The target was a Knr4/Smi1-like domain-containing protein.

Target sequence: MKLAEFIAGIDVGAEQPTEAALTAFETSIGCRLPDDYRRFLLACAGGYHQGGADFNWPHGDWAGSVQEVLGLRTDECSLVQTRQTPQWPTVDELLWIMSDHGGNPICMTIDKAHFGEIWFMDHEMAEYEKPWTLAQAMSDQWGYVLPLAPTFSDFIAGLYEEAAAA

Starting nanobody (numbered sequentially along the chain, like the target): QVQLQESGGGLVQAGGSLRLSCAASGNLSNILNIGWYRQAPGKERELVAGIIGGVITRYADSVKGRFTISRDNAKNTVYLQMNSLKPEDTAVYYCAVRQRSSPRSPEYHYYWGQGTQVTVSS

A model of the two together, with the target as the first chain:
């Protein structure tokens, strides 16, 4: 899916993202975000995706979809508010950027080893575990955080609309 | 929509081995997890071992190094090899699948087998 097509499917409402809000958010998380994701955040305030945006897990036969896109805004689709008050157990290295229809986070990693990678977090499995680190969650023995794409742009490129029923 | 049939349970002495099998049938698309759970008398059901996304294996701390989960995709069967069994491993063992009906379903559905008894005598 092209970025413009992805954005066109989002019900963004009236809020407009600002460079000041982006810079404040980056200060609060202690890092500069990848340039492709920064451009997205300034072009799109987030919201609920209405047009269908599905993804396949690249290493198996499982599929998901994007429902909620977080952005630089002040309501439930807020990056800042979701970061401060996450609904599910998480770690600081996982930046929650989107959600699927089950409330599972789609995250960008902001640690040095995986910087800017896109990962899926299965919140139901995370609720059954003791407190964990990112390294434990990514291990082949802890699989609650599953890799989706090397970059934000690669993740968007891999999205597709659900095929119409025949 | 998914049917699961366990086999391989029984009585074994401590230090022994058993291999559990779980044959799956029905609609097997969009499975996030498949694995083994157990429930001992008076305890809550717990995850023992699982395969997530078809490739990532997971184990409870109490069974790491002793139990091995594997799958045979051609037979749609998942195995639990249980070695160095202890009396504390005595439980009913259940195979379970966690599945969505579609990529956009808000809910996962759990499908369970009937369970198989494992009893480890001292």
């Amino acid at each position: 899916m092209k970025l413009a097509e992805f954005i066109a499917g989002i019900d963004v409402g009236a809020e407009q993202p600002t460079e000041a809000a982006l810079t404040a958010f980056e200060t609060s998380i202690g890092c500069r975000l990848p340039d492709d994701y920064r451009r997205f955040l300034l072009a799109c305030a987030g919201g609920y995706h209405q047009g269908g945006a599905d993804f396949n897990w690249p290493h198996g036969d499982w599929a998901g979809s994007v429902q909620e896109v977080l952005g630089l805004r002040t309501d439930e689709c807020s990056l800042v508010q979701t970061r401060q008050t996450p609904q599910w157990p998480t770690v600081d290295e996982l930046l929650w950027i989107m959600s699927d229809h089950g409330g599972n986070p789609i995250c960008m990693t902001i640690d040095k080893a995986h910087f800017g990678e896109i990962w899926f977090m299965d919140h139901e499995m995370a609720e059954y575990e003791k407190p964990w680190t990112l390294a434990q969650a990514m291990s082949d023995q802890w699989g609650y955080v599953l890799p989706l794409a090397p970059t934000f742009s690669d993740f968007i490129a891999g999205l597709y609309e659900e095929a119409a029923a025949a | 929509q998914v049917q699961l049939q366990e086999s391989g349970g029984g009585l074994v002495q401590a230090g022994g081995s058993l291999r559990l099998s779980c044959a799956a049938s029905g609609n097997l698309s969009n499975i996030l997890n498949i694995g083994w759970y157990r429930q001992a008398p008076g305890k809550e059901r717990e995850l023992v071992a699982g395969i997530i996304g078809g490739v990532i294996t997971r184990y409870a701390d109490s069974v790491k190094g002793r139990f091995t989960i594997s799958r045979d995709n051609a037979k749609n069967t998942v195995y639990l090899q249980m070695n160095s069994l202890k009396p504390e491993d005595t439980a009913v063992y259940y195979c379970a699948v966690r599945q969505r009906s579609s990529p956009r379903s808000p809910e996962y559905h759990y499908y369970w087998g009937q369970g198989t008894q494992v009893t480890v005598s001292s």

All structures and effects on binding described here were computed rather than measured, and may be mistaken.

## Mutant 1: R58K/R100L/Y108S

R58K/R100L/Y108S ranked lower than the starting design, which served as the baseline. In that design, Arg58 of CDR2 formed a salt bridge with target Glu129 and lay against Gln141. In CDR3, Arg100 paired with target Asp100, while Tyr108 only grazed the surface around target Trp62. The mutant could not be placed reliably on the target, so its new contacts were unknown. Leucine cannot form a salt bridge, and lysine keeps the charge of arginine without its broad hydrogen-bonding group, so weaker pairing with the target's acids was a plausible cause.

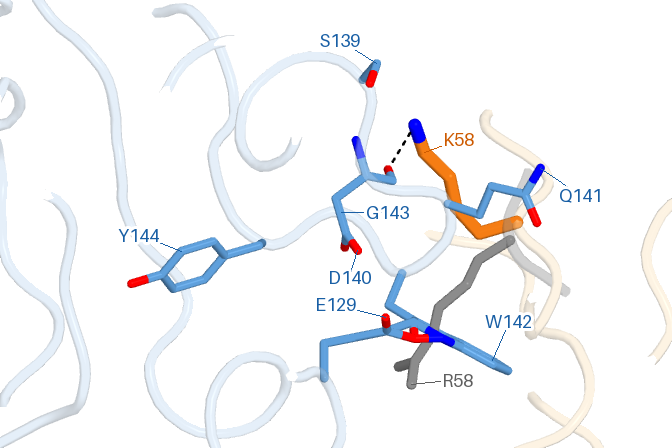
R58K beside target Glu129 and Gln141, with the old side chain in gray, the new one in orange and target residues in blue. Here and below, any dashes link polar atoms that lie close in one sampled model; the text goes by what most predictions agree on, which may be fewer bonds.

## Mutant 2: L32Y/P103A/Y108V

Predicted affinity was lower for L32Y/P103A/Y108V, and the baseline was retained. Leu32 of CDR1 had rested on target Trp62. Pro103 of CDR3 had fitted against target Ala63 and Gly64, its backbone hydrogen-bonded to Ser65. Alanine offers less surface than proline and leaves a loop more flexible, which may have loosened this fit. No dependable complex emerged, however, and the added bulk at binder position 32 or the loss of the Tyr108 ring could also have mattered.

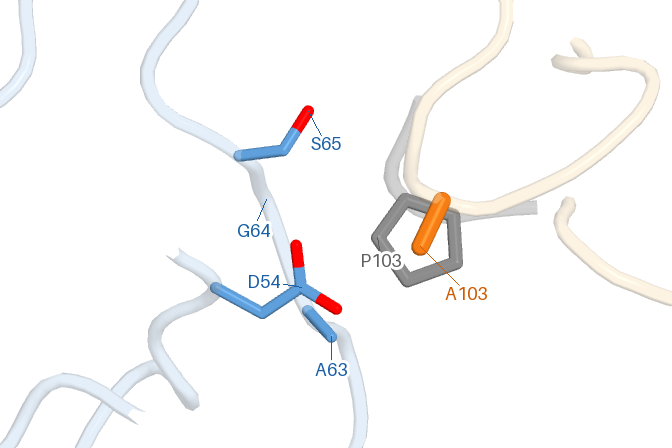
P103A next to target Ala63, Gly64 and Ser65.

## Mutant 3: P103S/S105L

The CDR3 pair P103S/S105L also ranked lower and was discarded. Binder Ser105 had made only glancing contact with target His101 and Gly102, whereas Pro103 had sat closely against the target strand from Ala63 to Ser65. Loss of the proline ring was therefore the likelier explanation, although the mutant's binding geometry was uncertain and the larger leucine might have crowded its surroundings.

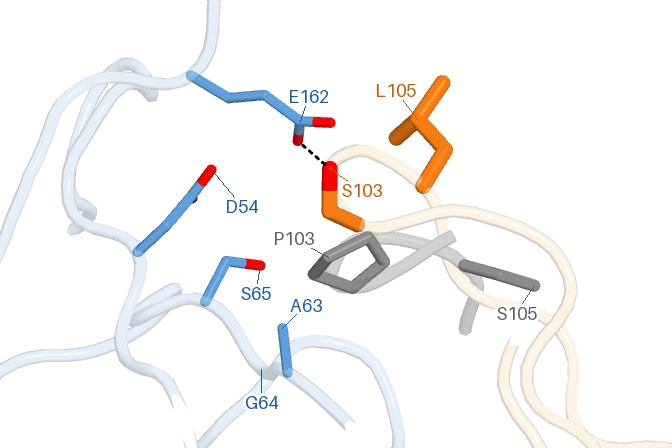
P103S/S105L with target Asp54, Ala63, Gly64, Ser65 and Glu162.

## Mutant 4: S29K/G53Y

S29K/G53Y had higher predicted affinity and became the baseline. Gly53 of CDR2 had scarcely reached target Trp57, His59 and Gly60. The new tyrosine nestled among target Trp57, Trp62, Asp122 and Leu146 and formed a hydrogen bond with Asp122. Tyrosine suits such a site because its ring can cover aromatic and aliphatic surfaces while its hydroxyl satisfies a carboxylate. Neither serine nor lysine at CDR1 position 29 engaged the target consistently, so the contacts pointed to Tyr53, though it was not tested alone.

The surrounding interface also shifted. Binder Arg104 gained contact with target Ser65, and binder Tyr108 gained a hydrogen bond to target Asn104. Binder Ile52 and Ile56 parted from target Leu146 and Trp57, respectively, and Pro103 lost its backbone bond to target Ser65.

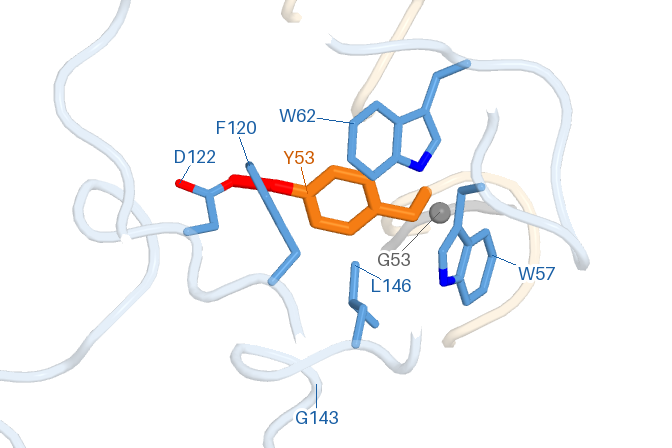
G53Y among target Trp57, Trp62, Phe120, Asp122 and Leu146.

## Mutant 5: L32K/T57M/P106S

L32K/T57M/P106S ranked lower than the new baseline and was not kept. Binder Leu32 by now had no persistent partner, Thr57 of CDR2 only brushed target Asp140, and Pro106 of CDR3 skimmed target His101 and Gly102. These marginal contacts did not explain the decline, and the mutant gave no trustworthy model from which to read new ones.

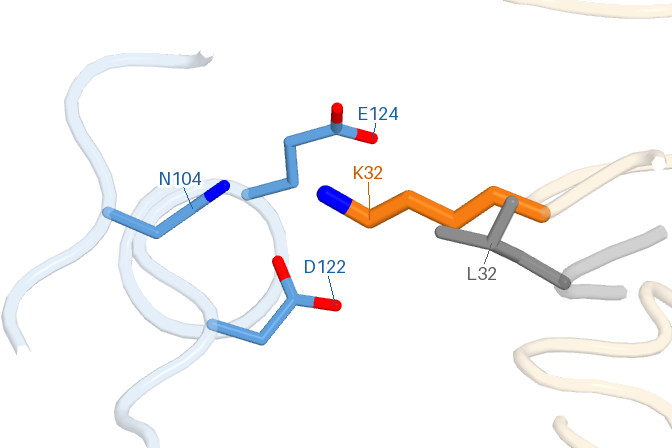
L32K near target Asn104, Asp122 and Glu124.

## Mutant 6: L28R/L32K

With L28R/L32K, predicted affinity was far lower, and the baseline stood. Neither CDR1 leucine had held a stable contact with the target, and the mutant's position remained unresolved. Exchanging two hydrophobic residues for cations in one loop might have altered its shape, but the contacts themselves offered no explanation.

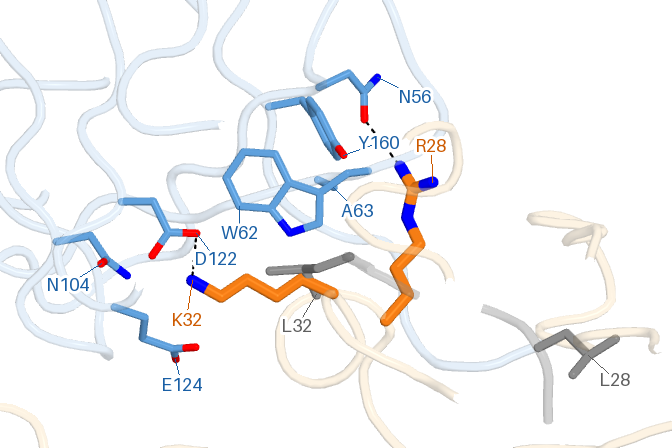
L28R/L32K with target residues including Trp62, Asp122, Glu124 and Tyr160.

## Mutant 7: Y53L/V55L

The CDR2 mutant Y53L/V55L ranked far lower and was dropped. Binder Tyr53 had occupied the site lined by target Trp57, Trp62, Asp122 and Leu146, with binder Val55 also leaning on Trp57. Leucine is hydrophobic but has neither a flat aromatic face nor a hydroxyl to offer Asp122. The result suggested that hydrophobicity alone was insufficient here, although no reliable complex was obtained and V55L may have contributed.

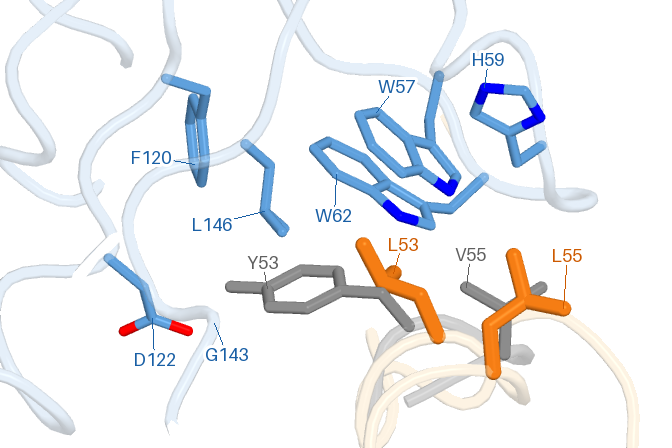
Y53L/V55L beside target Trp57, His59, Trp62, Asp122 and Leu146.

## Mutant 8: N33K/R98S

N33K/R98S gave lower predicted affinity, leaving the baseline unchanged. Arg98 of CDR3 had formed salt bridges with target Asp122 and Glu124, while Asn33 of CDR1 lay at the fringe of target Met125. Serine is short and neutral, so it probably left the acidic patch without its partner. The added lysine preserved the binder's net charge but apparently did not compensate, and where it pointed could not be established.

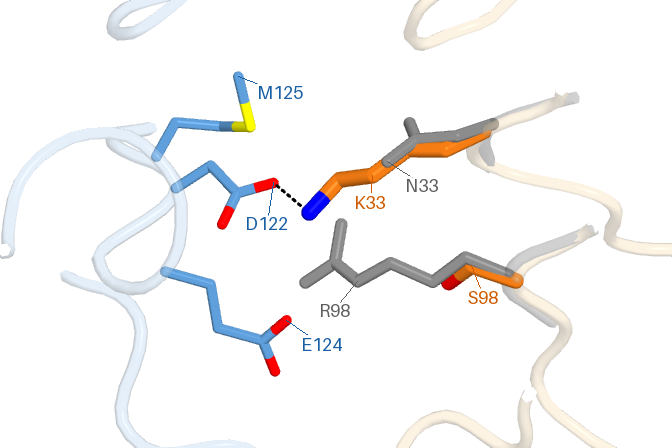
N33K/R98S near target Asp122, Glu124 and Met125.

## Mutant 9: R98N/R104K

R98N/R104K ranked far lower than the baseline and was set aside. It removed the charge that binder Arg98 had presented to target Asp122 and Glu124. It also altered binder Arg104, which had paired with target Asp54 while lying along Ser65 and His101. Lysine could in principle keep that ion pair, but it lacks the planar guanidinium group that lets arginine spread across a surface. The mutant found no well-defined placement, perhaps because two charged anchors in CDR3 were disturbed together.

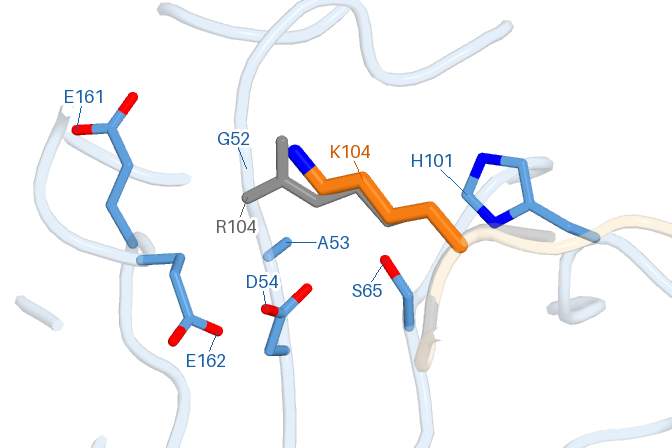
R104K with target Asp54, Ser65, His101 and Glu162.

## Mutant 10: L32K/S105D/H109Y

Predicted affinity was far higher for L32K/S105D/H109Y, and all three substitutions entered the baseline. Where Leu32 had lacked a partner, Lys32 formed salt bridges with target Asp122 and Glu124. Binder Arg98 gave up its bridge to Asp122 and its close packing with Glu124 but still paired with the latter, so CDR1 and CDR3 now shared the acidic patch. In CDR3, Asp105 made no lasting contact where serine had grazed target His101, and position 109 stayed unengaged.

Hydrogen bonds also appeared from binder Arg100 to the backbone of target Ala63, from the Pro103 backbone to target Ser65, and from Tyr108 to target Trp62. Binder Ile56 lost contact with target Asp140. The new salt bridges were an attractive explanation, yet L32K had also been present in mutants 5 and 6, which ranked lower. Either its companions there had masked a benefit, or S105D and H109Y helped here, possibly by influencing the shape of CDR3.

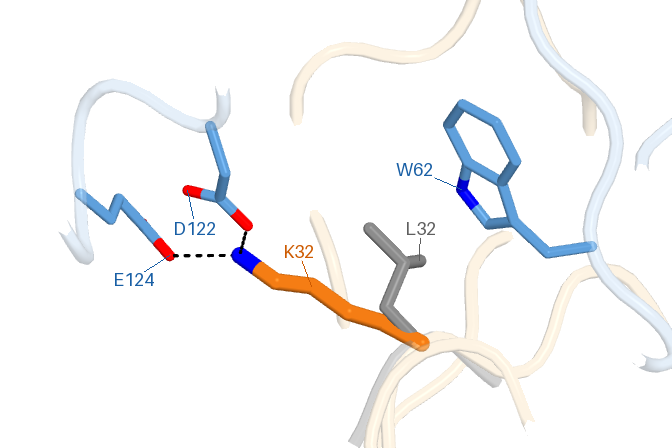
L32K beside target Trp62, Asp122 and Glu124.

## Mutant 11: R104I/P106S

Against this baseline, R104I/P106S ranked far lower and was not adopted. Binder Arg104 had bridged target Asp54 and Glu162 and rested against His101, whereas Pro106 made only faint contact with target His101 and Gly102. Isoleucine brings a branched hydrocarbon to a site flanked by carboxylates. The loss of charge was thus the more probable cause, though the mutant complex was too uncertain to confirm it.

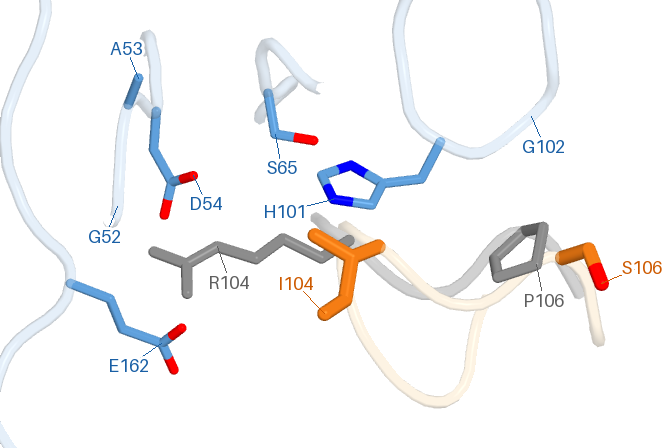
R104I/P106S laid onto the earlier design's pose, with target Asp54, His101, Gly102 and Glu162.

## Mutant 12: I31H/I56R/R100I

I31H/I56R/R100I had far lower predicted affinity, so the baseline remained. Ile31 of CDR1 had lightly touched target Asp61 and Trp62, Ile56 of CDR2 had lain against target Gly143, and Arg100 of CDR3 had hydrogen-bonded to the backbone of target Ala63. An isoleucine side chain cannot supply that bond, and a long, charged arginine may fit poorly against the target's glycine. With all three loops altered and no credible binding geometry, the effects could not be separated.

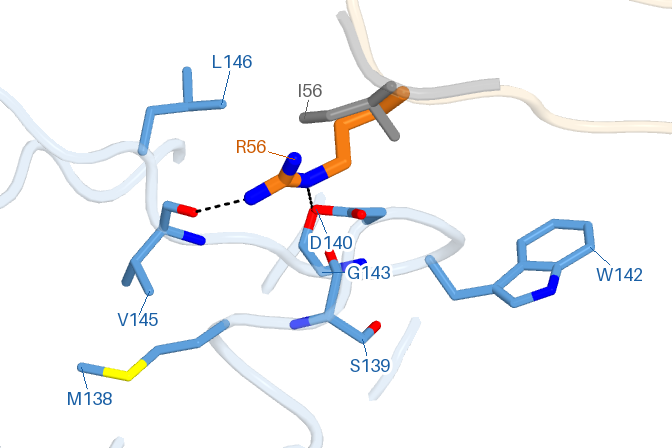
I56R near target Asp140, Trp142, Gly143 and Leu146.

## Mutant 13: I31L/V55Y/R104K

I31L/V55Y/R104K likewise ranked far lower and was rejected. Binder Ile31 had been peripheral, Val55 now sat against target His59, and Arg104 paired with target Asp54 and Glu162. The new contacts could not be assigned. Tyrosine may have been too bulky at position 55, but every mutant that replaced Arg104 had ranked far lower, even when lysine preserved the charge. This suggested a need for arginine's shape, although the position was never changed alone.

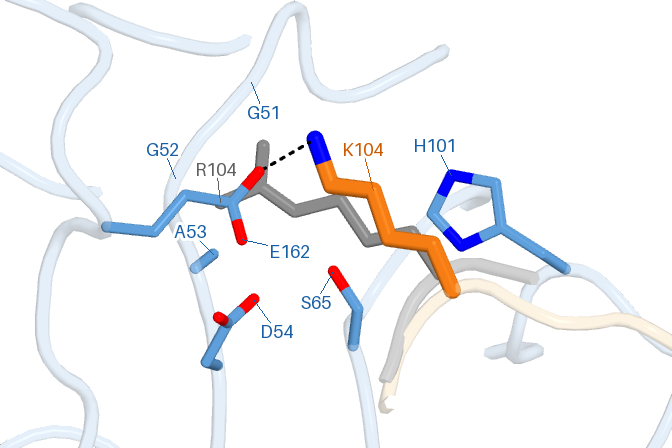
R104K among target Gly52, Asp54, Ser65, His101 and Glu162.

## Mutant 14: N33T/P106S

N33T/P106S ranked higher and was carried forward as the baseline. Neither asparagine nor threonine at binder position 33 made a sustained contact, and Ser106 skimmed target His101 and Gly102 much as proline had. The contacts therefore did not account for the gain, which may have reflected loop conformation. The result did show that P106S, present in the lower-ranking mutants 5 and 11, was tolerated in other company.

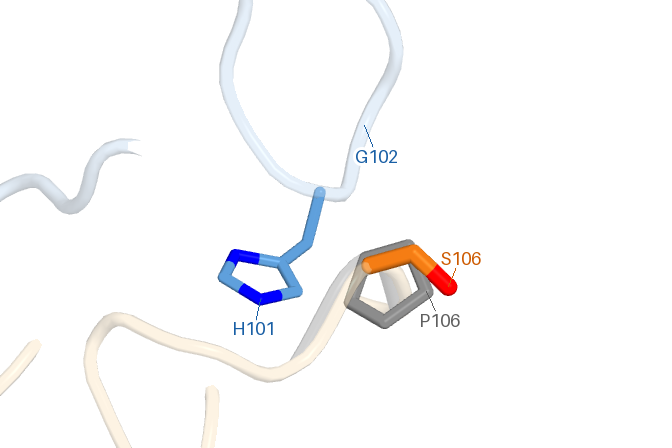
P106S next to target His101 and Gly102.

## Mutant 15: G54P/P103V/S106T

For G54P/P103V/S106T, predicted affinity was far lower, and the baseline was kept. Gly54 of CDR2 had lain at the edge of target His59 and Gly60, and binder Ser106 was similarly marginal. Pro103 still fitted against target Ala63 and Gly64, with its backbone bonded to Ser65. No convincing complex was modelled for the mutant. A proline beside Tyr53 could have distorted CDR2, while removing one from CDR3 could have spoiled the fit to the target strand, in keeping with the declines seen when alanine or serine occupied position 103.

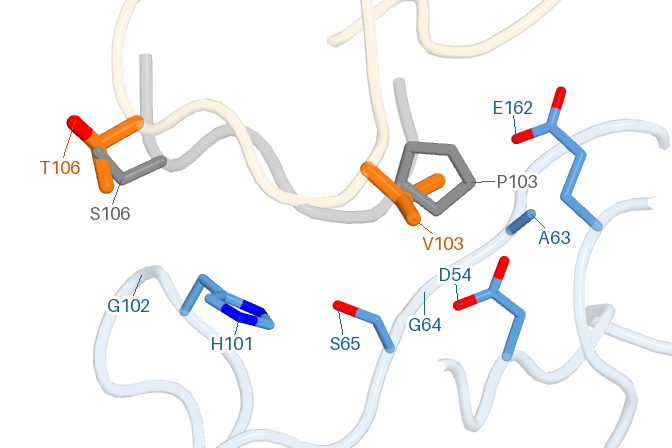
P103V/S106T with target Ala63, Gly64, Ser65, His101 and Gly102.

## The final design

The best design was mutant 14, which carried S29K/L32K/N33T/G53Y/S105D/P106S/H109Y relative to the starting nanobody. It ranked far higher than the start, and its interface was predicted with confidence.

Final sequence: QVQLQESGGGLVQAGGSLRLSCAASGNLKNIKTIGWYRQAPGKERELVAGIIYGVITRYADSVKGRFTISRDNAKNTVYLQMNSLKPEDTAVYYCAVRQRSSPRDSEYYYYWGQGTQVTVSS

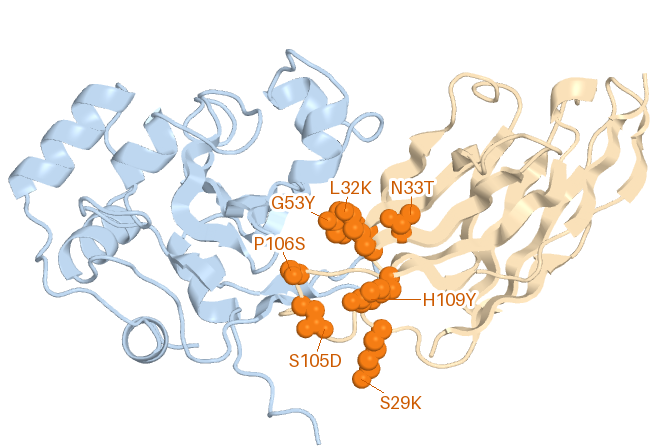
The whole final complex, with the target in pale blue, the binder in pale orange and the side chains that differ from the start as orange spheres.

## What the predictions favored

The predictions favored an aromatic anchor accompanied by well-placed positive charges. Binder Tyr53 provided the anchor, lying among target Trp57, Trp62, Phe120 and Leu146 and hydrogen-bonding to Asp122. Aliphatic CDR2 residues extended this contact, with Ile52 on target Met125, Val55 on target His59, and Ile56 on target Met125 and Gly143.

The target's acids were best met by long basic side chains. Binder Lys32 paired with target Asp122 and Glu124, Arg98 with target Glu124, Arg104 with target Asp54, and framework Arg71 with target Asp61. Along the target segment from Trp62 to Ser65, the preferred binder residues were a rigid proline at 103, a hydrogen-bonding arginine at 100 and a tyrosine at 108. Further hydrogen bonds joined the backbones of binder Asn30 and Ile31 to that of target Asp61, and binder Arg58 to the backbone of target Trp142.

The predictions disfavored mutants that replaced Tyr53, Arg98, Arg100, Pro103, Arg104 or Tyr108, even with lysine at 104, as well as those that enlarged Val55, charged position 56 or put proline at 54. Because substitutions always came in groups, these preferences remained inferences. Extra positive charge was not sufficient for higher predicted affinity: it appeared useful where it reached a target carboxylate and left the aromatic anchor and the fit of CDR3 intact.